The site on PqqD, the pyrroloquinoline quinone biosynthesis peptide chaperone from Chthoniobacterales, posed a problem of mixed chemistry. Its strands and loops presented leucine, valine and proline side chains among acids, bases and amides, so a binder had to cover nonpolar surface while accommodating the polar groups around it. Every structure and change in binding described here came from computation, and none was measured in the lab.

Target sequence: MPNTEINPQSRPALAPKVRLQTDQVTGKTVLLYPEGLLQLNSTAQAVVSRCDGKISVDDILCSLGEEYEVGVETLRSDVSEIFSELHQRRLLVFNL

Starting sequence of the 77-residue minibinder: NKKLKEDELTEEEIRIVLEAFKEHISLSEEQVKSLSAQFLMSILEWMIEELEEEGNEELEEIYREALRRFKELRAAQ

Predicted structure:
């Protein structure tokens, strides 16, 4: 368990009034909320697009490892940092 | 400048967005320039809807004015 604040069996979802939006012209993706927006890099976009409240943190890691053909342990540090940042900003909720 | 590409932002459009968001959104000028004009307009429209539902008339009016000016500049190009 890398961090007791985020349970790997929890199922992340966008917090209320937070939307994932993609600029169809430039391909850039943002998290949009009433007080602002946060532009996502490609890794964060891949993580957040899987945050549907239905699959766990561990499932997301496995899914990313399969799609990008990399080992889960290679991704774990970067993905954990993304989850921690978005949790701290209250842009994701982690439900059991 | 009428030679700007259709989805590029003019300096005035960038200024309008930065002024409207000022203290409310942490955006750099580079981040604003990296988004399309159409996307920025859709963001403003969504924020206006949310603020209308919340009843925040002062901020709603700021974003409505920014959107109106933005659309006028785009129509003139």
């Amino acid at each position: 368990m890398p961090n007791t604040e985020i349970n790997p069996q929890s199922r992340p979802a966008l917090a209320p009034k937070v939307r994932l939006q993609t600029d169809q012209v430039t391909g850039k993706t943002v998290l949009l909320y009433p007080e602002g927006l946060l532009q996502l890099n490609s890794t964060a976009q891949a993580v957040v697009s899987r945050c549907d409240g239905k699959i766990s943190v561990d499932d997301i890691l496995c899914s990313l490892g399969e799609e990008y053909e990399v080992g889960v342990e290679t991704l774990r540090s970067d993905v954990s940092e993304i989850f921690s940042e978005l949790h701290q900003r209250r842009l994701l909720v982690f439900n059991l | 400048n009428k030679k700007l590409k259709e989805d590029e932002l003019t300096e005035e459009e960038i200024r309008i967005v930065l002024e409207a968001f000022k203290e409310h959104i942490s955006l750099s000028e580079e981040q604003v320039k990296s988004l399309s004009a159409q996307f920025l307009m859709s963001i403003l429209e969504w924020m206006i809807e949310e603020l209308e539902e919340e009843g925040n008339e002062e901020l709603e009016e700021i974003y409505r004015e920014a959107l109106r000016r933005f659309k006028e500049l785009r129509a003139a190009q």

In the starting model, the binder's third helix lay across the target strands. Its F39 rested on target Q21, T22, D23 and V30, I43 on L32 and L37, and W46 on R19, L32, Y33 and P34. Binder E50 and E54 formed salt bridges with target K17, while binder S36, in the preceding loop, hydrogen bonded to target D23. Each mutant was made from, and compared with, the best design up to that point, called the parent sequence.

Mutant F39T had lower predicted affinity than the parent sequence. The phenyl ring had spanned target Q21, T22, D23 and V30, whereas threonine reached only D23, and binder contacts with target V25 and Q39 also lapsed. A new hydrogen bond to D23 apparently did not repay the lost coverage.

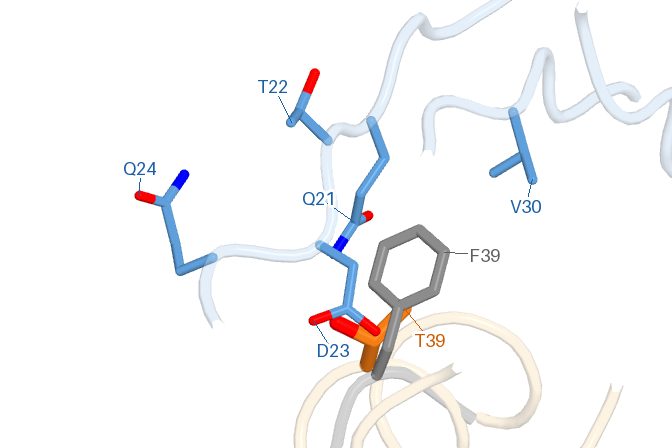
F39T beside target Q21, T22, D23 and V30, with the old side chain gray, the new one orange and target residues blue. Throughout, dashed lines are the polar contacts of just the one model drawn; the text follows the consensus of the predictions, so the two can differ.

Set against the parent sequence, Q38M was computed to bind better, and it was carried forward. Glutamine had only grazed target V25, and methionine found no lasting partner. Binder Y63 gained contact with target E35, but nothing at position 38 itself explained the improvement.

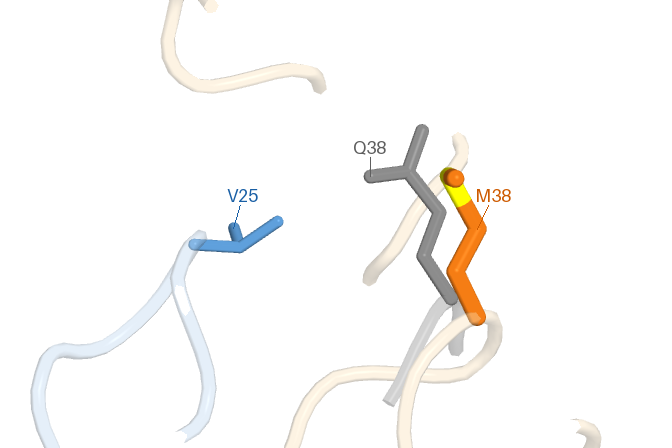
Q38M near target V25.

With W46Y installed, the design was predicted to be an inferior binder. Tyrosine still lay against target R19, L32 and Y33 and added a hydrogen bond to the K17 backbone, while binder L51 met target E35. The smaller ring no longer covered target P34, which may have been the cost in this background.

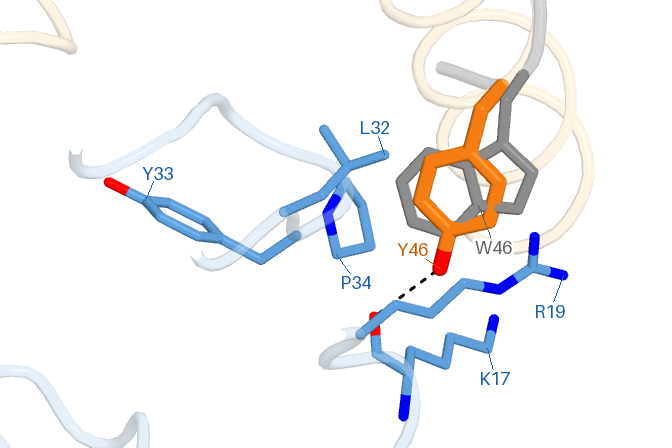
W46Y among target K17, R19, L32, Y33 and P34.

The modelled verdict on F39M was that it strongly destabilized binding. Methionine touched the same target residues as phenylalanine, and binder S42 gained a hydrogen bond to target Q21. However, binder S34, E50 and Y63 lost their polar links to target Q39, K17 and the E35 backbone, respectively, suggesting a disturbance across the interface.

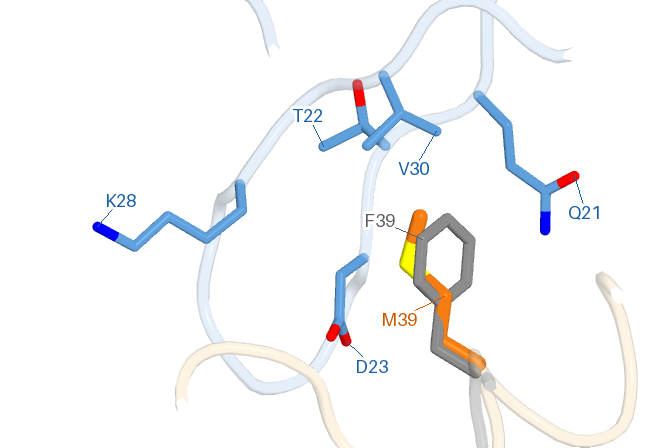
F39M against target Q21, T22, D23 and V30.

Mutant F21L also showed lower predicted affinity. In the parent sequence, this first-helix phenylalanine had leaned on target L37. The shorter leucine did not hold that contact, and binder Y63 left target E35, so the reach of the ring probably mattered here.

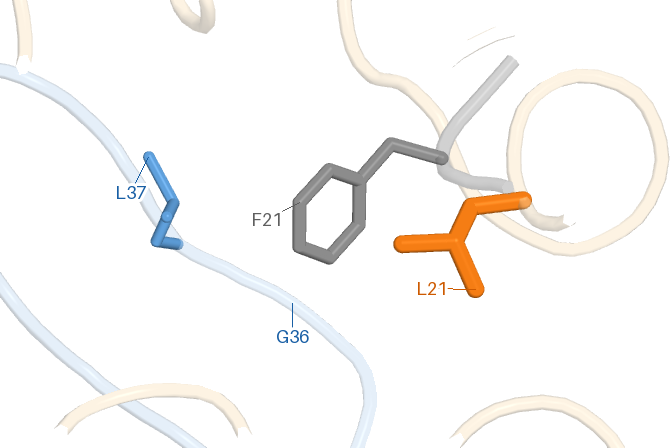
F21L near target G36 and L37.

Relative to the parent sequence, Q31E was computed to be about equivalent and was not adopted. Both side chains, similar in size and shape, rested against target Q39, and the added charge seemed to matter little.

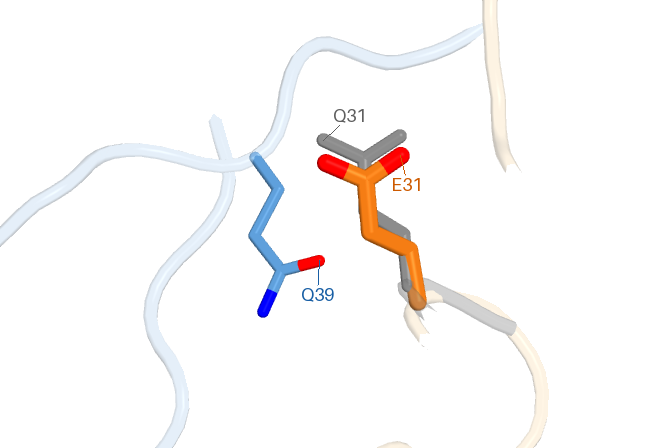
Q31E beside target Q39.

With L27M, F39M and W46Y installed together, the design was predicted to be a superior binder and became the parent sequence. M27 kept the contact with target L37, and M39 covered the same residues as phenylalanine had. This time Y46 retained target P34 and hydrogen bonded to the backbone of both K17 and Y33. Binder H24 gained a hydrogen bond to the target P34 backbone and binder E49 a salt bridge with target R19, although binder F21 and I25 left target L37 and binder S34 lost a backbone bond to target T26. F39M and W46Y had each been unfavorable alone, so their effects evidently depended on context. Since L27M was never tested alone, the credit belonged to the combination.

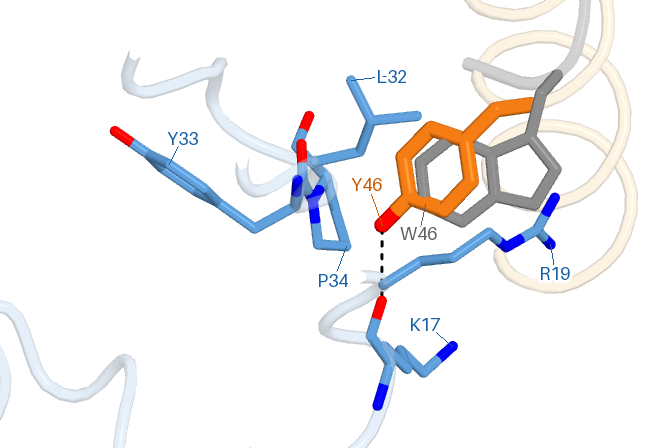
W46Y, one substitution in this mutant, with target K17, R19, L32, Y33 and P34.

The combination of D7G, L35R, S36T and E50Q was predicted to be severely destabilizing for binding, and it yielded no reliable placement on the target. Previously, binder D7 and S36 had touched target V25, S36 had hydrogen bonded to D23, L35 had brushed D23, and E50 had paired with K17. Disturbing the loop and removing a salt bridge together may have been too much, but the effects could not be separated.

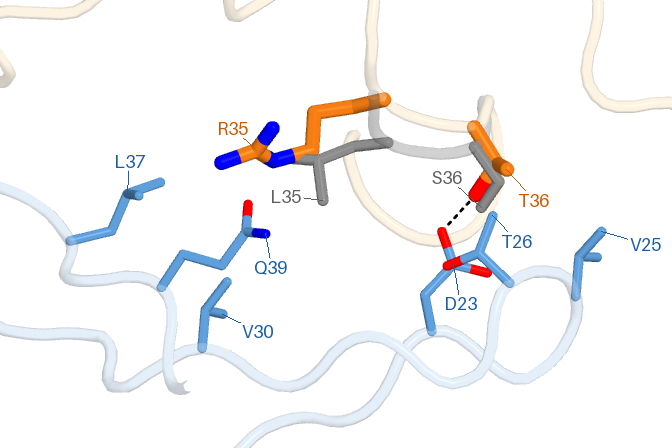
S36T and L35R near target D23, V25, T26, V30, L37 and Q39.

The mutant carrying I25G, M27L, M39L and E61R had far lower predicted affinity. Glycine gave up most of isoleucine's contact with target E35 and G36, and the branched L39 no longer reached target T22. Binder L27 still met target L37, and position 61 stayed clear of the target. Thinner packing was a plausible cause, and it came even as binder E54 moved away from the like charge of target E35.

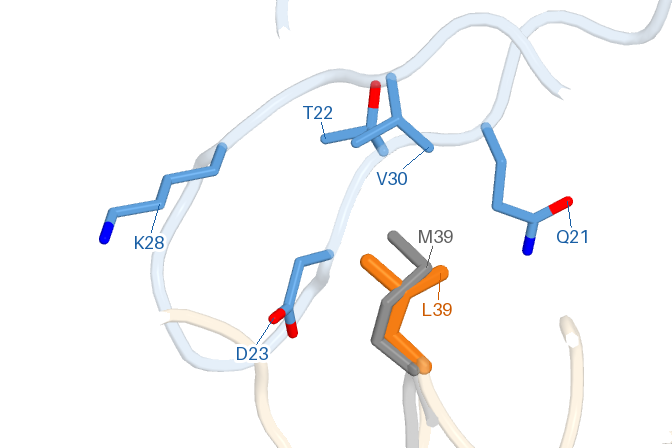
M39L, one substitution in this mutant, against target Q21, T22, D23 and V30.

Compared with the parent sequence, E49Y was computed to bind worse. Glutamate had formed a salt bridge with target R19, whereas tyrosine made no persistent contact. Either the missing charge or the bulky, unpartnered ring could have been responsible, and this mutant did not distinguish them.

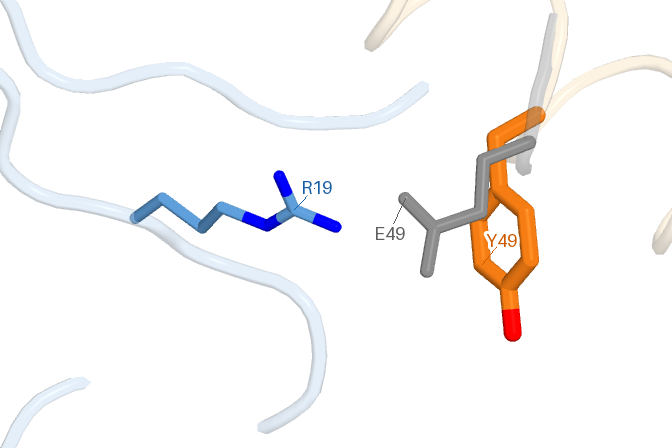
E49Y near target R19.

With E54W installed, the design was expected to be an inferior binder. The substitution removed an acid lying close to target E35, which might have relieved repulsion, but tryptophan merely skimmed target P34. The large ring apparently found little surface to bury against.

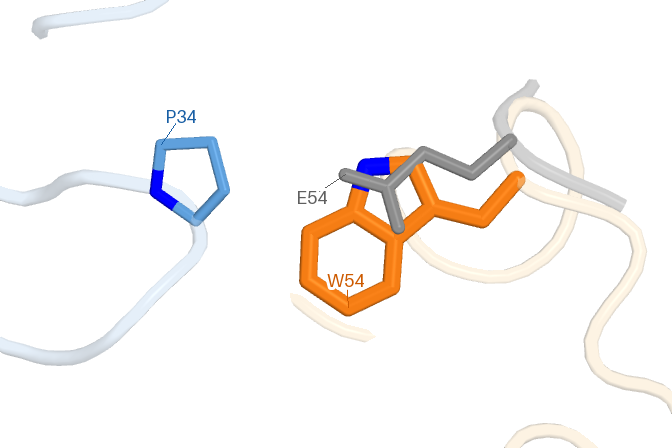
E54W near target P34.

The modelled verdict on L35W was that it stabilized binding, and it joined the parent sequence. Leucine had hardly reached target D23, but tryptophan lay against target K28, V30 and L37 and hydrogen bonded to Q39. An indole offers a broad nonpolar face and an NH donor, which seemed to suit this mixed patch. The gain came despite loss of the salt bridge between binder E50 and target K17.

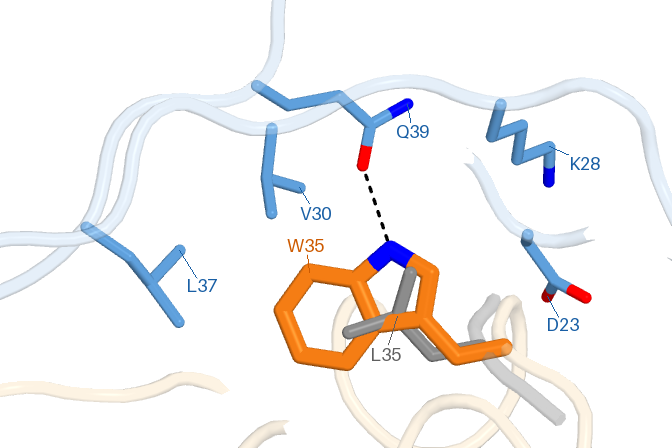
L35W among target D23, K28, V30, L37 and Q39.

Mutant S34D had lower predicted affinity. Aspartate replaced a backbone hydrogen bond to target K28 with a salt bridge to the same lysine, but the neighboring binder W35 lost its hold on target K28, V30 and Q39. The ion pair probably came at the expense of a well-seated tryptophan.

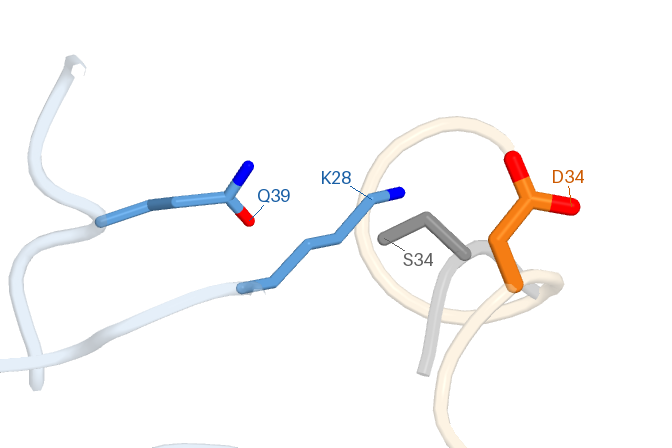
S34D near target K28 and Q39.

Against the parent sequence, the combination of K5S, E23K, M38Q and M47F was computed to bind better, and all were carried forward. Binder positions 5 and 23 had no lasting target contact before or after, and the restored Q38 only brushed target Q24. Methionine at 47 had loosely touched target Y33, P34 and G36, whereas phenylalanine settled on G36. Glycine leaves its backbone open to a flat ring, which offered a possible explanation, though M47F was not isolated.

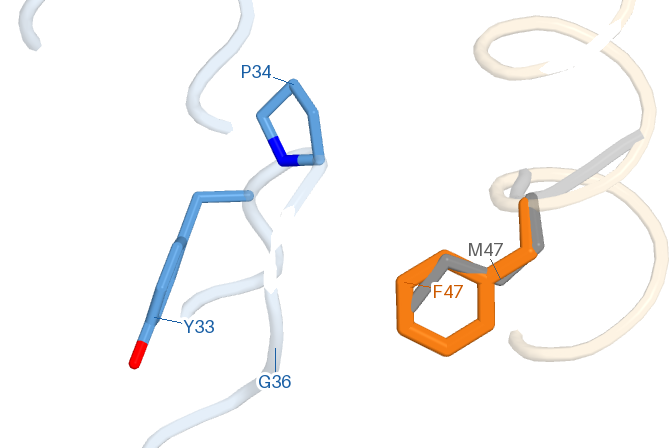
M47F beside target Y33, P34 and G36.

With M39K, F47L, E49K and E54K installed, the design was predicted to be a far inferior binder, with no dependable bound arrangement. The substitutions put a charge where methionine had covered target V30 and its neighbors, removed the ring from target G36, and reversed the acids near target R19 and E35. Burial of K39 or repulsion between K49 and target R19 could each have contributed.

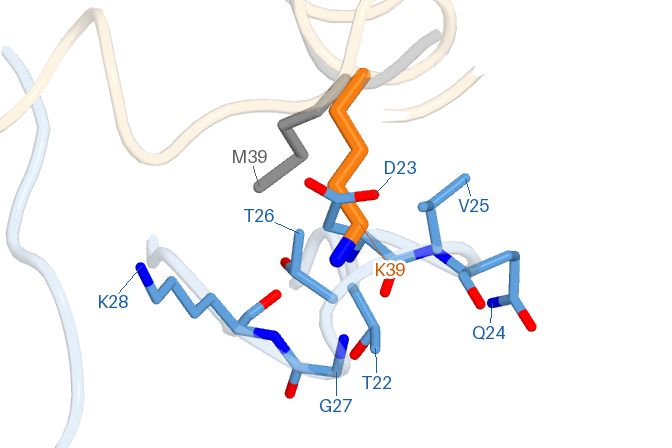
M39K, with the mutant laid onto the earlier design's pose, near target T22, D23, Q24, V25 and K28.

Taken together, K2R, H24T, I25V and E72A were predicted to destabilize binding. Threonine lost histidine's hydrogen bond to the target P34 backbone, valine kept target G36 but fell short of L37, and binder W35 lost its bond to target Q39. Binder positions 2 and 72 stayed out of contact, making the shortened side chains at 24 and 25 the likelier causes.

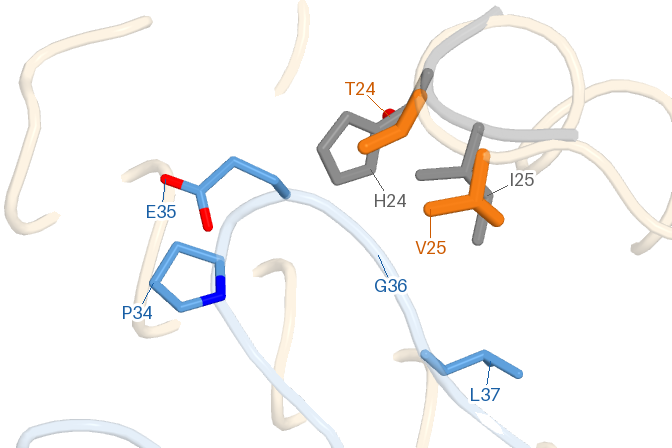
I25V and H24T near target P34, E35, G36 and L37.

Mutant Q38E had predicted affinity similar to that of the parent sequence, which was retained. A glancing contact with target Q24 disappeared, consistent with a position at the margin of the interface.

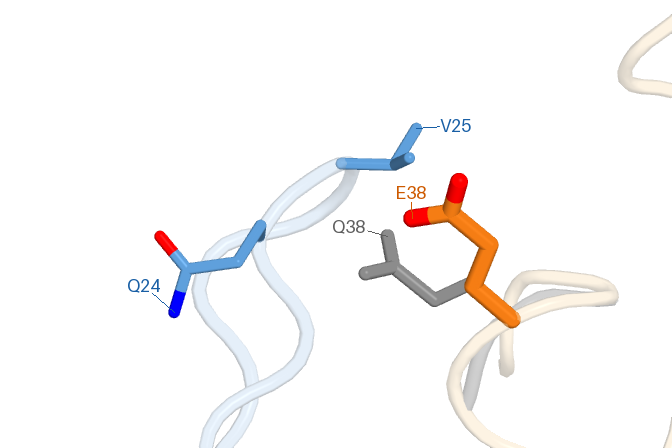
Q38E near target Q24 and V25.

Next to the parent sequence, E49Q was likewise computed to be about equivalent and was not kept. Glutamine gave up the salt bridge with target R19 at no evident cost. The earlier E49Y penalty therefore may have reflected the tyrosine more than the lost charge, although the backgrounds differed.

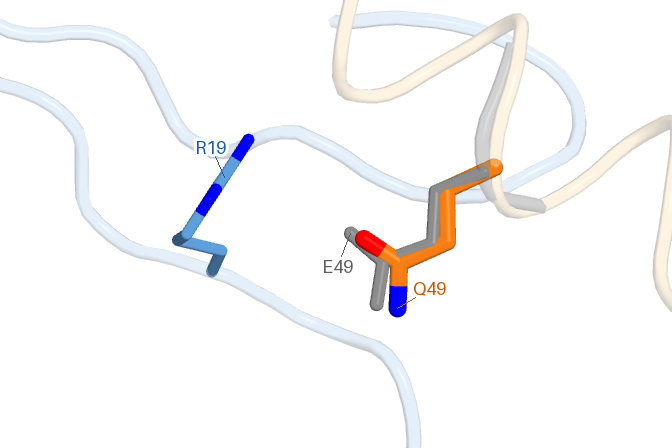
E49Q near target R19.

With Q31M, S34V, S36F and Y46F installed, the design was expected to be a far inferior binder, and no trustworthy complex emerged. Binder Q31 had only grazed target L37, but S34 had been hydrogen bonded to target K28, S36 to D23, and Y46 to the backbone of K17, L32 and Y33. Removing the hydroxyls and enlarging the serines plausibly undid this anchoring, though no single substitution could be blamed.

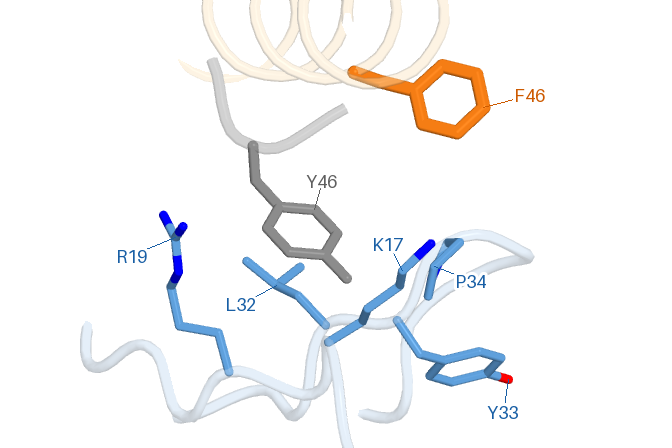
Y46F, with the mutant laid onto the earlier design's pose, among target K17, R19, L32, Y33 and P34.

The best design overall carried K5S, E23K, L27M, L35W, F39M, W46Y and M47F, with position 38 back at glutamine. It was predicted to bind far better than the starting design, through a confidently modelled interface.

Final sequence: NKKLSEDELTEEEIRIVLEAFKKHISMSEEQVKSWSAQMLMSILEYFIEELEEEGNEELEEIYREALRRFKELRAAQ

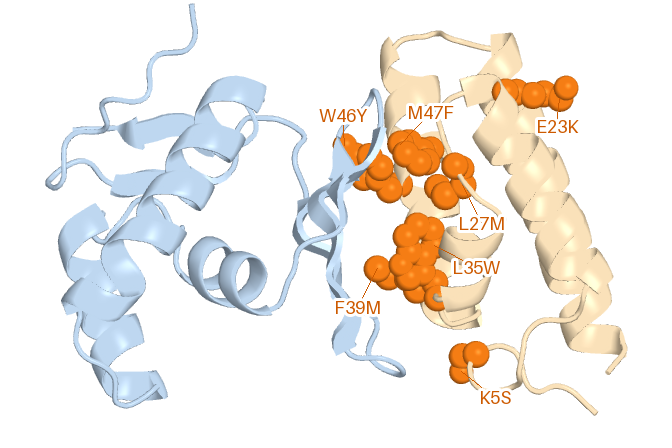
The whole final complex, with the target pale blue, the binder pale orange and side chains that differ from the start as orange spheres.

The predictions favored a binder that covered the target strands with nonpolar side chains and secured the edges with hydrogen bonds. The clearest single lesson was tryptophan at binder position 35, spanning target K28, V30 and L37 and bonding to Q39. Position 39 needed enough reach to cover target Q21, T22, D23 and V30, while position 46 carried an aromatic ring against target R19, L32 and Y33. Methionine and tyrosine were favored at those positions only together and alongside M27. Binder I25, M27, I43 and F47 completed the cover over target L32, G36 and L37. Polar anchors came from binder S34 at target K28, S36 at D23, and H24 and Y46 along the target backbone, although their support came largely from combined substitutions.

Salt bridges appeared less important, since the one to target R19 was dispensable and one to K17 was lost in an improved mutant. Binder positions 31 and 38 tolerated glutamate. The predictions argued against shortening side chains that covered nonpolar target surface, placing unpartnered aromatic rings at 49 or 54, and adding a charge at 34 that unseated W35.